# Nanobody mutations at the ParE interface

The target was plasmid stabilization system protein ParE from Bacteroidota.

Target sequence: MKTYLSELAESQLLDLLDYLIYKWGVKVRDNFLTKLDLKIKQISKHPYSCPESKEFGNLFKCVVTKQTTFFYRVDKEQEEIEIITVFDTRRDPENRNLVE

Starting nanobody, numbered sequentially: DVQLVESGGGSVQAGGSLRLSCAASGKTPGIYSMGWFRQAPGKEREGVAAGRKFRRSTYYADSVKGRFTVSLDNAENTVYLQMNSLKPEDTALYYCAAGDDFGSEGWSPEGMDYWGQGTQVTVSS

In silico complex, binder last:
Amino acid sequence: MKTYLSELAESQLLDLLDYLIYKWGVKVRDNFLTKLDLKIKQISKHPYSCPESKEFGNLFKCVVTKQTTFFYRVDKEQEEIEIITVFDTRRDPENRNLVE
Amino acid sequence: DVQLVESGGGSVQAGGSLRLSCAASGKTPGIYSMGWFRQAPGKEREGVAAGRKFRRSTYYADSVKGRFTVSLDNAENTVYLQMNSLKPEDTALYYCAAGDDFGSEGWSPEGMDYWGQGTQVTVSS
């Protein structure tokens, strides 16, 4: 299936990448992106491989790292996956229960 | 390291079509945008068309809108440029480029992390 980011998820991801570079450097950012890419490839081939979200109906919760989770929906008819939001507890501790 | 490899350039009569392709090889973290620039002799390099990885949004220069179509294959990290209704003014060296976003000013050279070697497109009258 084709996977794409919502406008919100893209903004959140770009902000996270800038934060990772600032605090830890390019290598940490690149390592995170490698893990993210693997997860996106996983759900693109197996759309229901991540569990359903407790927090949001109709969404699936995919853990990328201990600190970072994204939520996505599956459109079977269009054969598309949309990543709705990306949360990281290092950037926004108030979203901690959404990642846990 | 990332390498961008262009193909599909050549010579064509006005009104004809060409399809360019550009594949990224190696490790590709941080590539969100791929697209095309062109430079004619004696002119500045200009943005032509670009797409975002995992987004449907695209950029087109006004001079190519409706004639050129950019597309991305995220699985292959490959960007294509379908050029239709070619004009002599489209004659230029076409460069593939990639970066982490379009930037606030659209598809500009200053924001690109990786560049191809370029492929020549020549459109004769």

All structures and binding effects described here were computed, not measured.

## CDR2 and CDR3 around target Glu10

Round 1 put glycine in place of Arg55 in the binder's CDR2, and weaker binding was computed. Arginine had formed a salt bridge with target Glu10 and a hydrogen bond to the backbone of target Leu5. Glycine has no side chain to do either, and the variant could not be placed reliably.

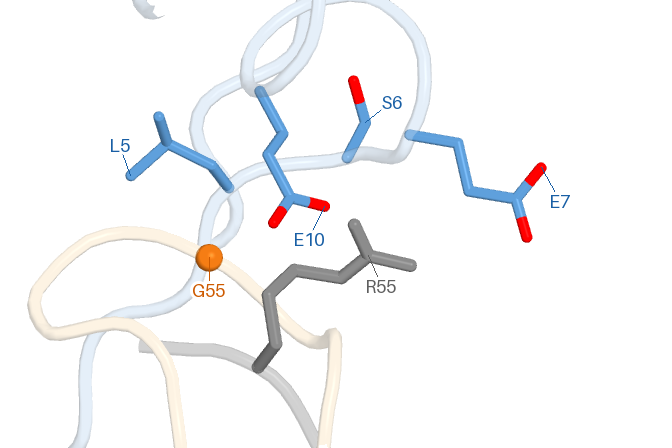
Glycine (new, orange) in place of Arg55 (old, gray), with target Leu5, Ser6, Glu7 and Glu10 (blue). Only one of the repeated predictions is pictured each time, with dashes for its possible hydrogen bonds; some don't hold up in repeat predictions, and the text doesn't count them.

With threonine in place of Asp100 in CDR3, predicted binding went up, making round 2 the current lead. Aspartate had only grazed target Leu14, and threonine made no stable contact. However, the binder shifted, bringing its Phe102 against target Leu13 and Leu17, while its Pro29 and Tyr32 left target Leu33 and Leu17, respectively. Removing a charge beside these leucines may have favored the move.

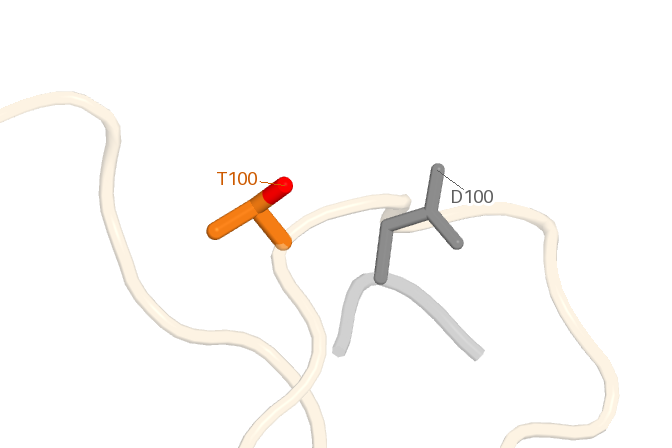
Threonine in place of Asp100, with the old binder overlaid on the new pose.

In the round 3 prediction, tyrosines in place of Arg52 and Arg55, with aspartate in place of Phe102, appeared to compromise binding severely. No dependable pose emerged. The mutations removed positive charge near target Glu10 and put an acid where a ring had met target leucines; either change could have been costly.

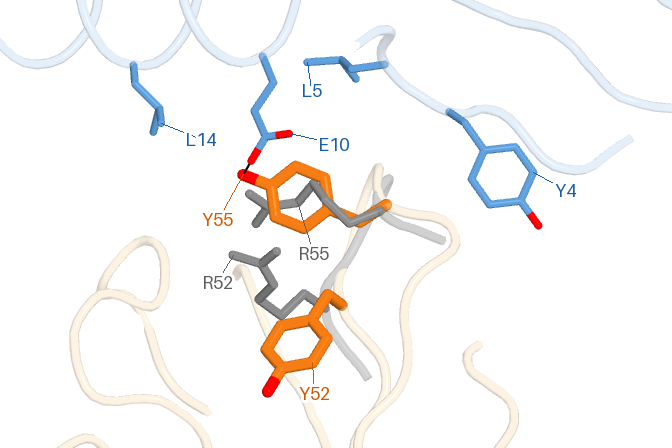
Tyrosines in place of Arg52 and Arg55, with target Tyr4, Leu5, Glu10 and Leu14.

Round 4 examined methionine in place of Phe102, which diminished predicted binding. Methionine still lay against target Leu13 and Leu14 but missed Leu5 and Leu17, suggesting that a flexible hydrophobic chain covered this patch less well than a broad ring.

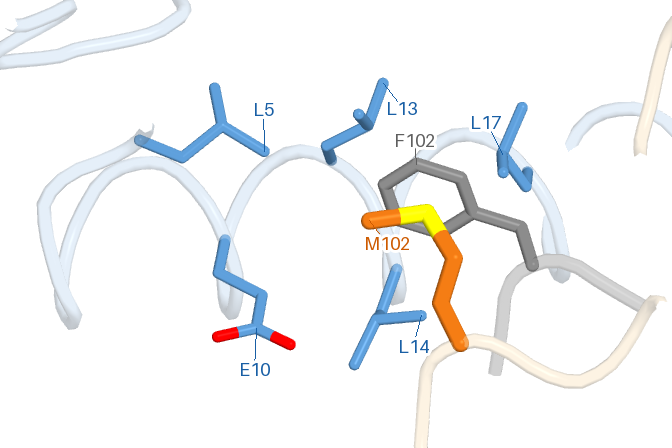
Methionine in place of Phe102, with target Leu5, Leu13, Leu14 and Leu17.

## CDR1 and CDR3 along the target helices

Essentially unaltered binding was computed for round 5, phenylalanine in place of Tyr32 in CDR1, and it was not kept. Both rings rested on target Leu33, so the hydroxyl seemed dispensable.

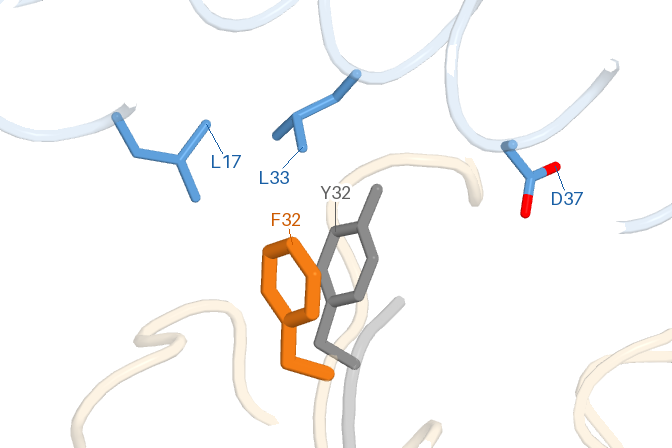
Phenylalanine in place of Tyr32, with target Leu17, Leu33 and Asp37.

With leucine in place of Tyr32 in round 6, predicted binding went down sharply. Leucine lost the contact with target Leu33 and only brushed Leu17. The binder shifted and its Phe102 left target Leu13 and Leu17, suggesting that the ring at position 32 helped orient this version of the binder.

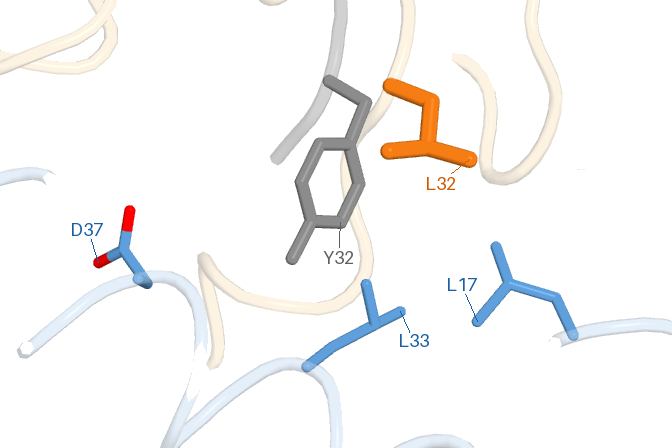
Leucine in place of Tyr32, with target Leu17, Leu33 and Asp37.

As modelled in round 7, isoleucine in place of Thr28, arginine in place of Tyr32 and lysine in place of Gly103 appeared to compromise binding. None of the new side chains engaged the target firmly. Binder position 32 lost target Leu33, and binder Phe102 lost target Leu13, although no single mutation could be blamed.

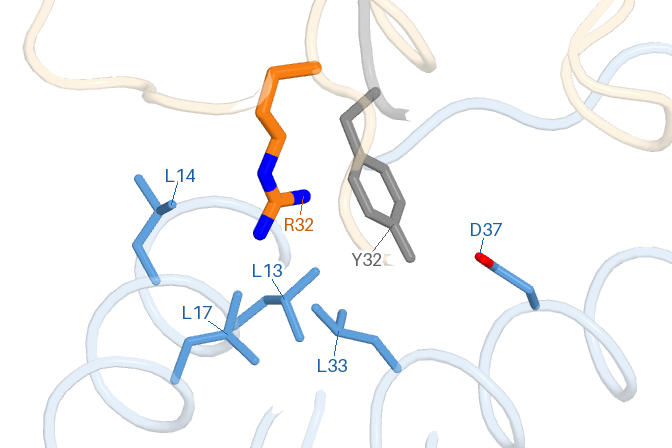
Arginine in place of Tyr32, with target Leu13, Leu14, Leu17 and Leu33.

Round 8 tested histidine in place of Gly103 in CDR3, and predicted binding was diminished. Where glycine had skimmed target Leu14, histidine hydrogen-bonded to target Asp18. Binder Tyr32 traded packing on target Leu33 for a hydrogen bond to Glu10, and binder Phe102 lost target Leu13. The polar gains apparently did not repay the lost hydrophobic packing.

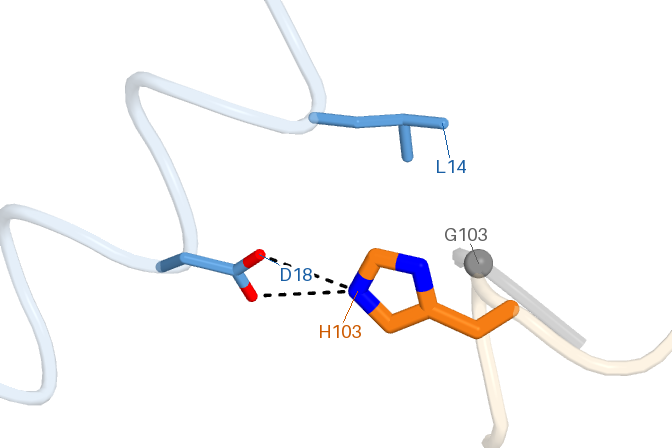
Histidine in place of Gly103, with target Leu14 and Asp18.

For round 9, leucine in place of Thr100, weaker binding was computed. Unlike threonine, leucine reached target Leu33, but only marginally. A salt bridge between binder Lys53 and target Asp37 disappeared, which may explain the decline.

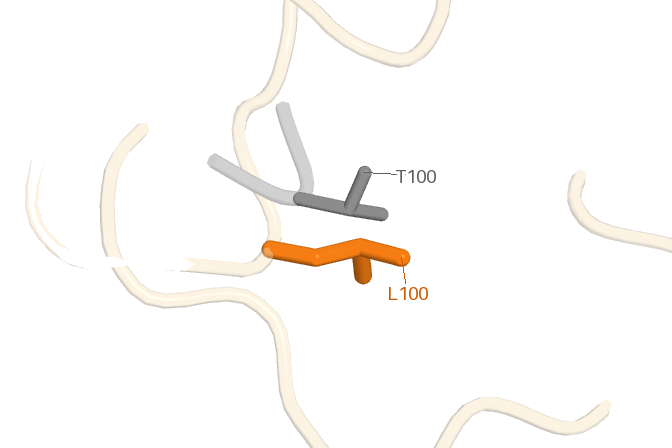
Leucine in place of Thr100.

## The target strand and neighboring helices

With tryptophan in place of Phe54 in CDR2, predicted binding went up, and round 10 became the current lead. Tryptophan preserved the backbone-to-backbone hydrogen bond with target Leu5 and the packing on Leu5 and Ile40, while also reaching target Leu36 and Asp37. Its larger ring probably filled the space between strand and helix more completely.

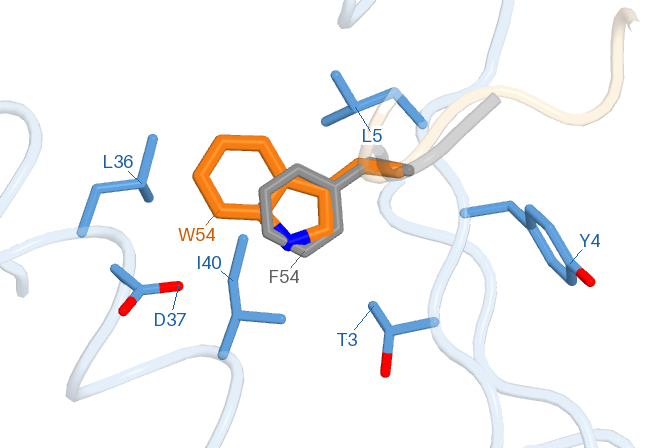
Tryptophan in place of Phe54, with target Leu5, Leu36, Asp37 and Ile40.

In the round 11 model, arginine in place of Phe102 appeared to compromise binding greatly. Arginine stayed on target Leu14 but abandoned Leu13 and Leu17, forming salt bridges with target Asp15 and Asp18 as the binder shifted. Exposed charge pairs, which compete with water, seemed a poor exchange for covering leucines.

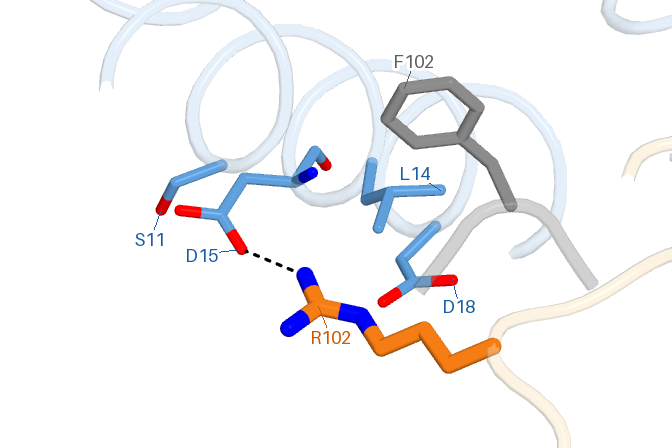
Arginine in place of Phe102, with the old binder overlaid on the new pose and target Leu14, Asp15 and Asp18.

Round 12 revisited glycine in place of Arg55, which strongly diminished predicted binding. The packing and salt bridge with target Glu10 gave way to glancing contacts with target Tyr4 and Glu10. Glycine may also have loosened the loop beside binder Trp54.

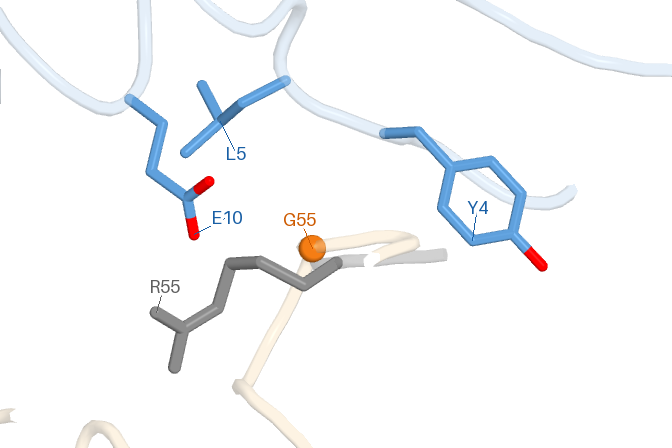
Glycine in place of Arg55, with target Tyr4, Leu5 and Glu10.

Round 13 combined arginine in place of Tyr32, histidine in place of Trp54 and valine in place of Phe102; much weaker binding was computed. Arginine still met target Leu33. Histidine kept the backbone hydrogen bond but lost target Leu36 and Asp37, and valine held only target Leu14. The smaller side chains plausibly buried too little surface, though the effects were not separated.

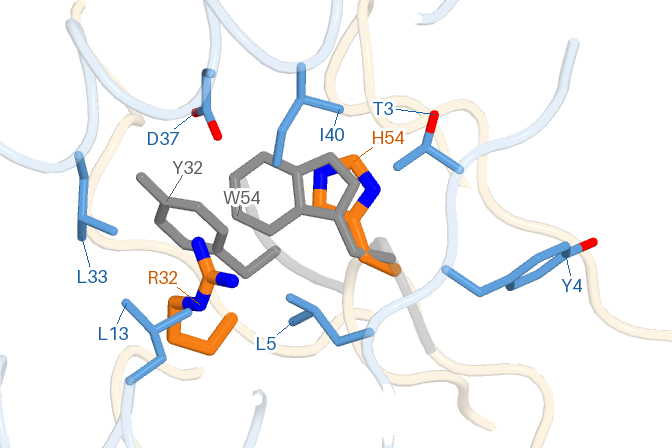
Histidine in place of Trp54 and arginine in place of Tyr32, with target Leu5, Leu33, Asp37 and Ile40.

With glycine in place of Arg55, serine in place of Gly103 and leucine in place of Glu105 in round 14, predicted binding fell steeply. The pose was uncertain. The binder's Gly103 and Glu105 had made little or no contact, and removing its Arg55 alone had already caused a large predicted loss.

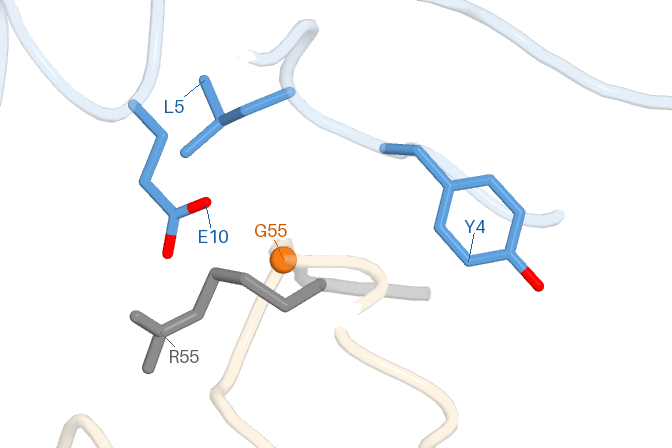
Glycine in place of Arg55, with target Tyr4, Leu5 and Glu10.

As modelled in round 15, glycine in place of Lys53 in CDR2 appeared to compromise binding severely. Lysine's salt bridge with target Asp37 vanished, as did that between binder Arg52 and target Glu10. Binder Glu105 also came close to that glutamate, probably adding repulsion.

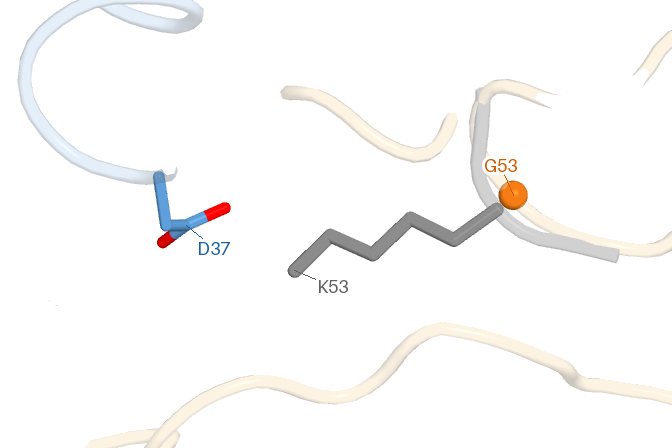
Glycine in place of Lys53, with target Asp37.

## CDR1 and CDR2 beside target residues 30 to 40

Round 16 examined alanine in place of Pro29, isoleucine in place of Gly30 and leucine in place of Tyr32. Predicted binding was enhanced, and all three entered the current lead. Proline had scarcely reached target Thr34, whereas alanine settled against Thr34 and Asp37. Isoleucine met target Asp30, where glycine had made no lasting contact, and binder Lys27 formed a salt bridge with the same aspartate. Binder Trp54 gained target Leu13, although binder Phe102 lost target Leu17.

The new leucine only grazed target Leu17 and Leu33. It had fared badly alone in round 6, so the neighboring mutations, or the since-acquired Trp54, may have made it tolerable.

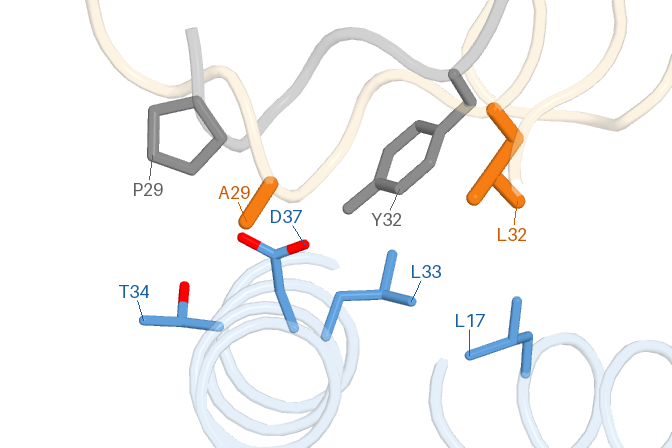
Alanine in place of Pro29 and leucine in place of Tyr32, with target Leu17, Leu33, Thr34 and Asp37.

For round 17, leucine in place of Trp54, weaker binding was computed. Leucine retained the backbone hydrogen bond and lay against target Thr3, Leu5 and Ile40, but lost Leu13, Leu36 and Asp37. This site again seemed to reward a large ring.

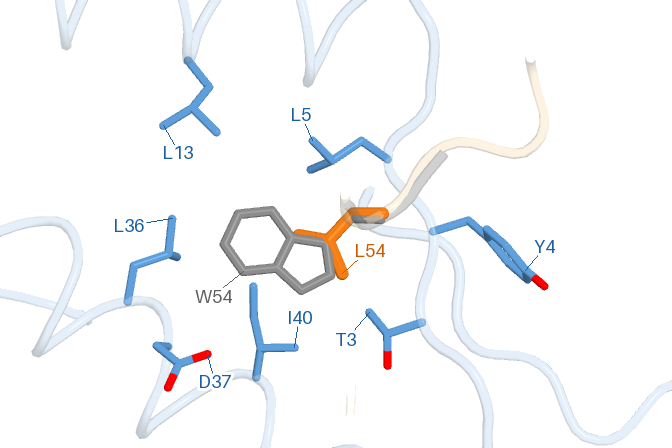
Leucine in place of Trp54, with target Thr3, Leu5, Leu13, Leu36, Asp37 and Ile40.

## The CDR3 periphery

With arginine in place of Asp101, serine in place of Gly103 and valine in place of Gly111 in round 18, predicted binding stayed about level, and the mutations were dropped. Consistent with this, none of these positions held a stable target contact before or after.

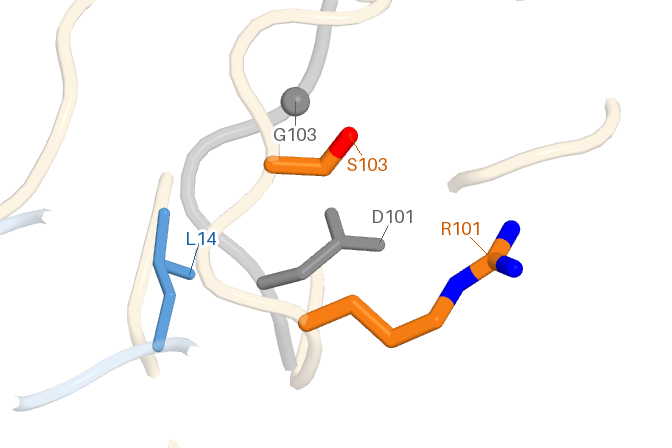
Serine in place of Gly103 and arginine in place of Asp101, with target Leu14.

In the round 19 prediction, leucine in place of Gly106, arginine in place of Ser108 and valine in place of Gly111 appeared to boost binding and were kept. None of these positions steadily touched the target in either design. Binder Phe102 regained target Leu17, while binder Arg55 lost its salt bridge and binder Lys27 its packing on target Asp30. Replacing glycines may have stiffened CDR3, but the contacts did not clearly explain the gain.

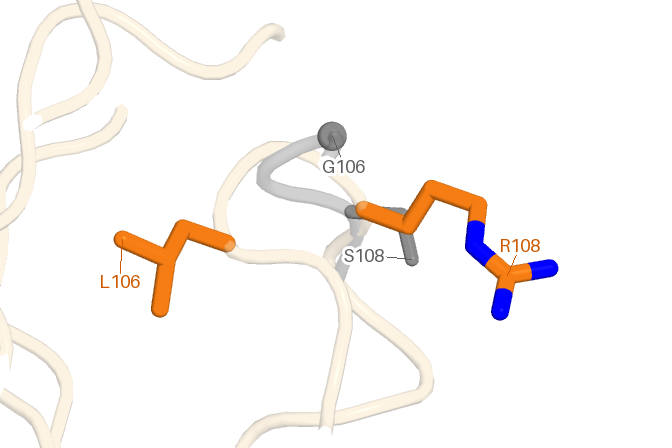
Leucine in place of Gly106 and arginine in place of Ser108, with the old binder overlaid on the new pose.

## The whole interface

Round 19 gave the best design, with a confidently modelled interface and far better predicted binding than the start. It carried the new residues Ala29, Ile30, Leu32, Trp54, Thr100, Leu106, Arg108 and Val111.

Final sequence: DVQLVESGGGSVQAGGSLRLSCAASGKTAIILSMGWFRQAPGKEREGVAAGRKWRRSTYYADSVKGRFTVSLDNAENTVYLQMNSLKPEDTALYYCAAGTDFGSELWRPEVMDYWGQGTQVTVSS

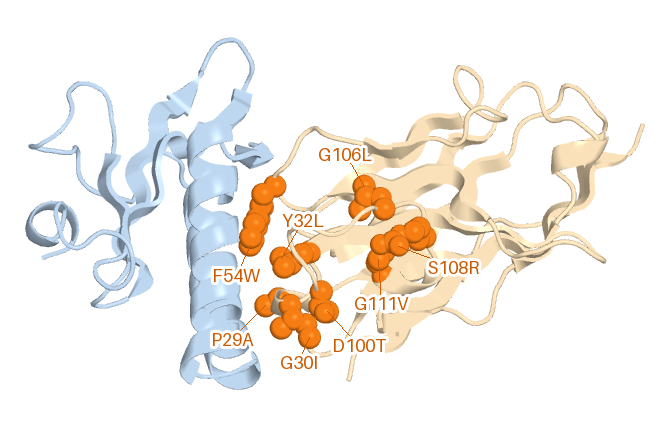
The final complex, with the target pale blue, the binder pale orange and mutated side chains as orange spheres.

The predictions favored two aromatic anchors on the binder. Tryptophan at position 54 paired its backbone with target Leu5 and reached across to Leu13, Leu33, Leu36, Asp37 and Ile40. Phenylalanine at 102 covered target Leu5, Leu13, Leu14 and Leu17. Around them, the models favored long, basic side chains, with Lys53 facing target Asp37 and Arg55 against target Glu10; binder Arg56 paired with target Glu80 but was never varied. Threonine suited position 100 better than aspartate or leucine, while the retained CDR1 and peripheral CDR3 mutations were supported only as sets.

The predictions argued against shrinking either anchor, charging position 102, placing glycine at 53 or 55, removing the ring at 32 without other changes, and gaining polar contacts at the expense of packing on the target's leucines.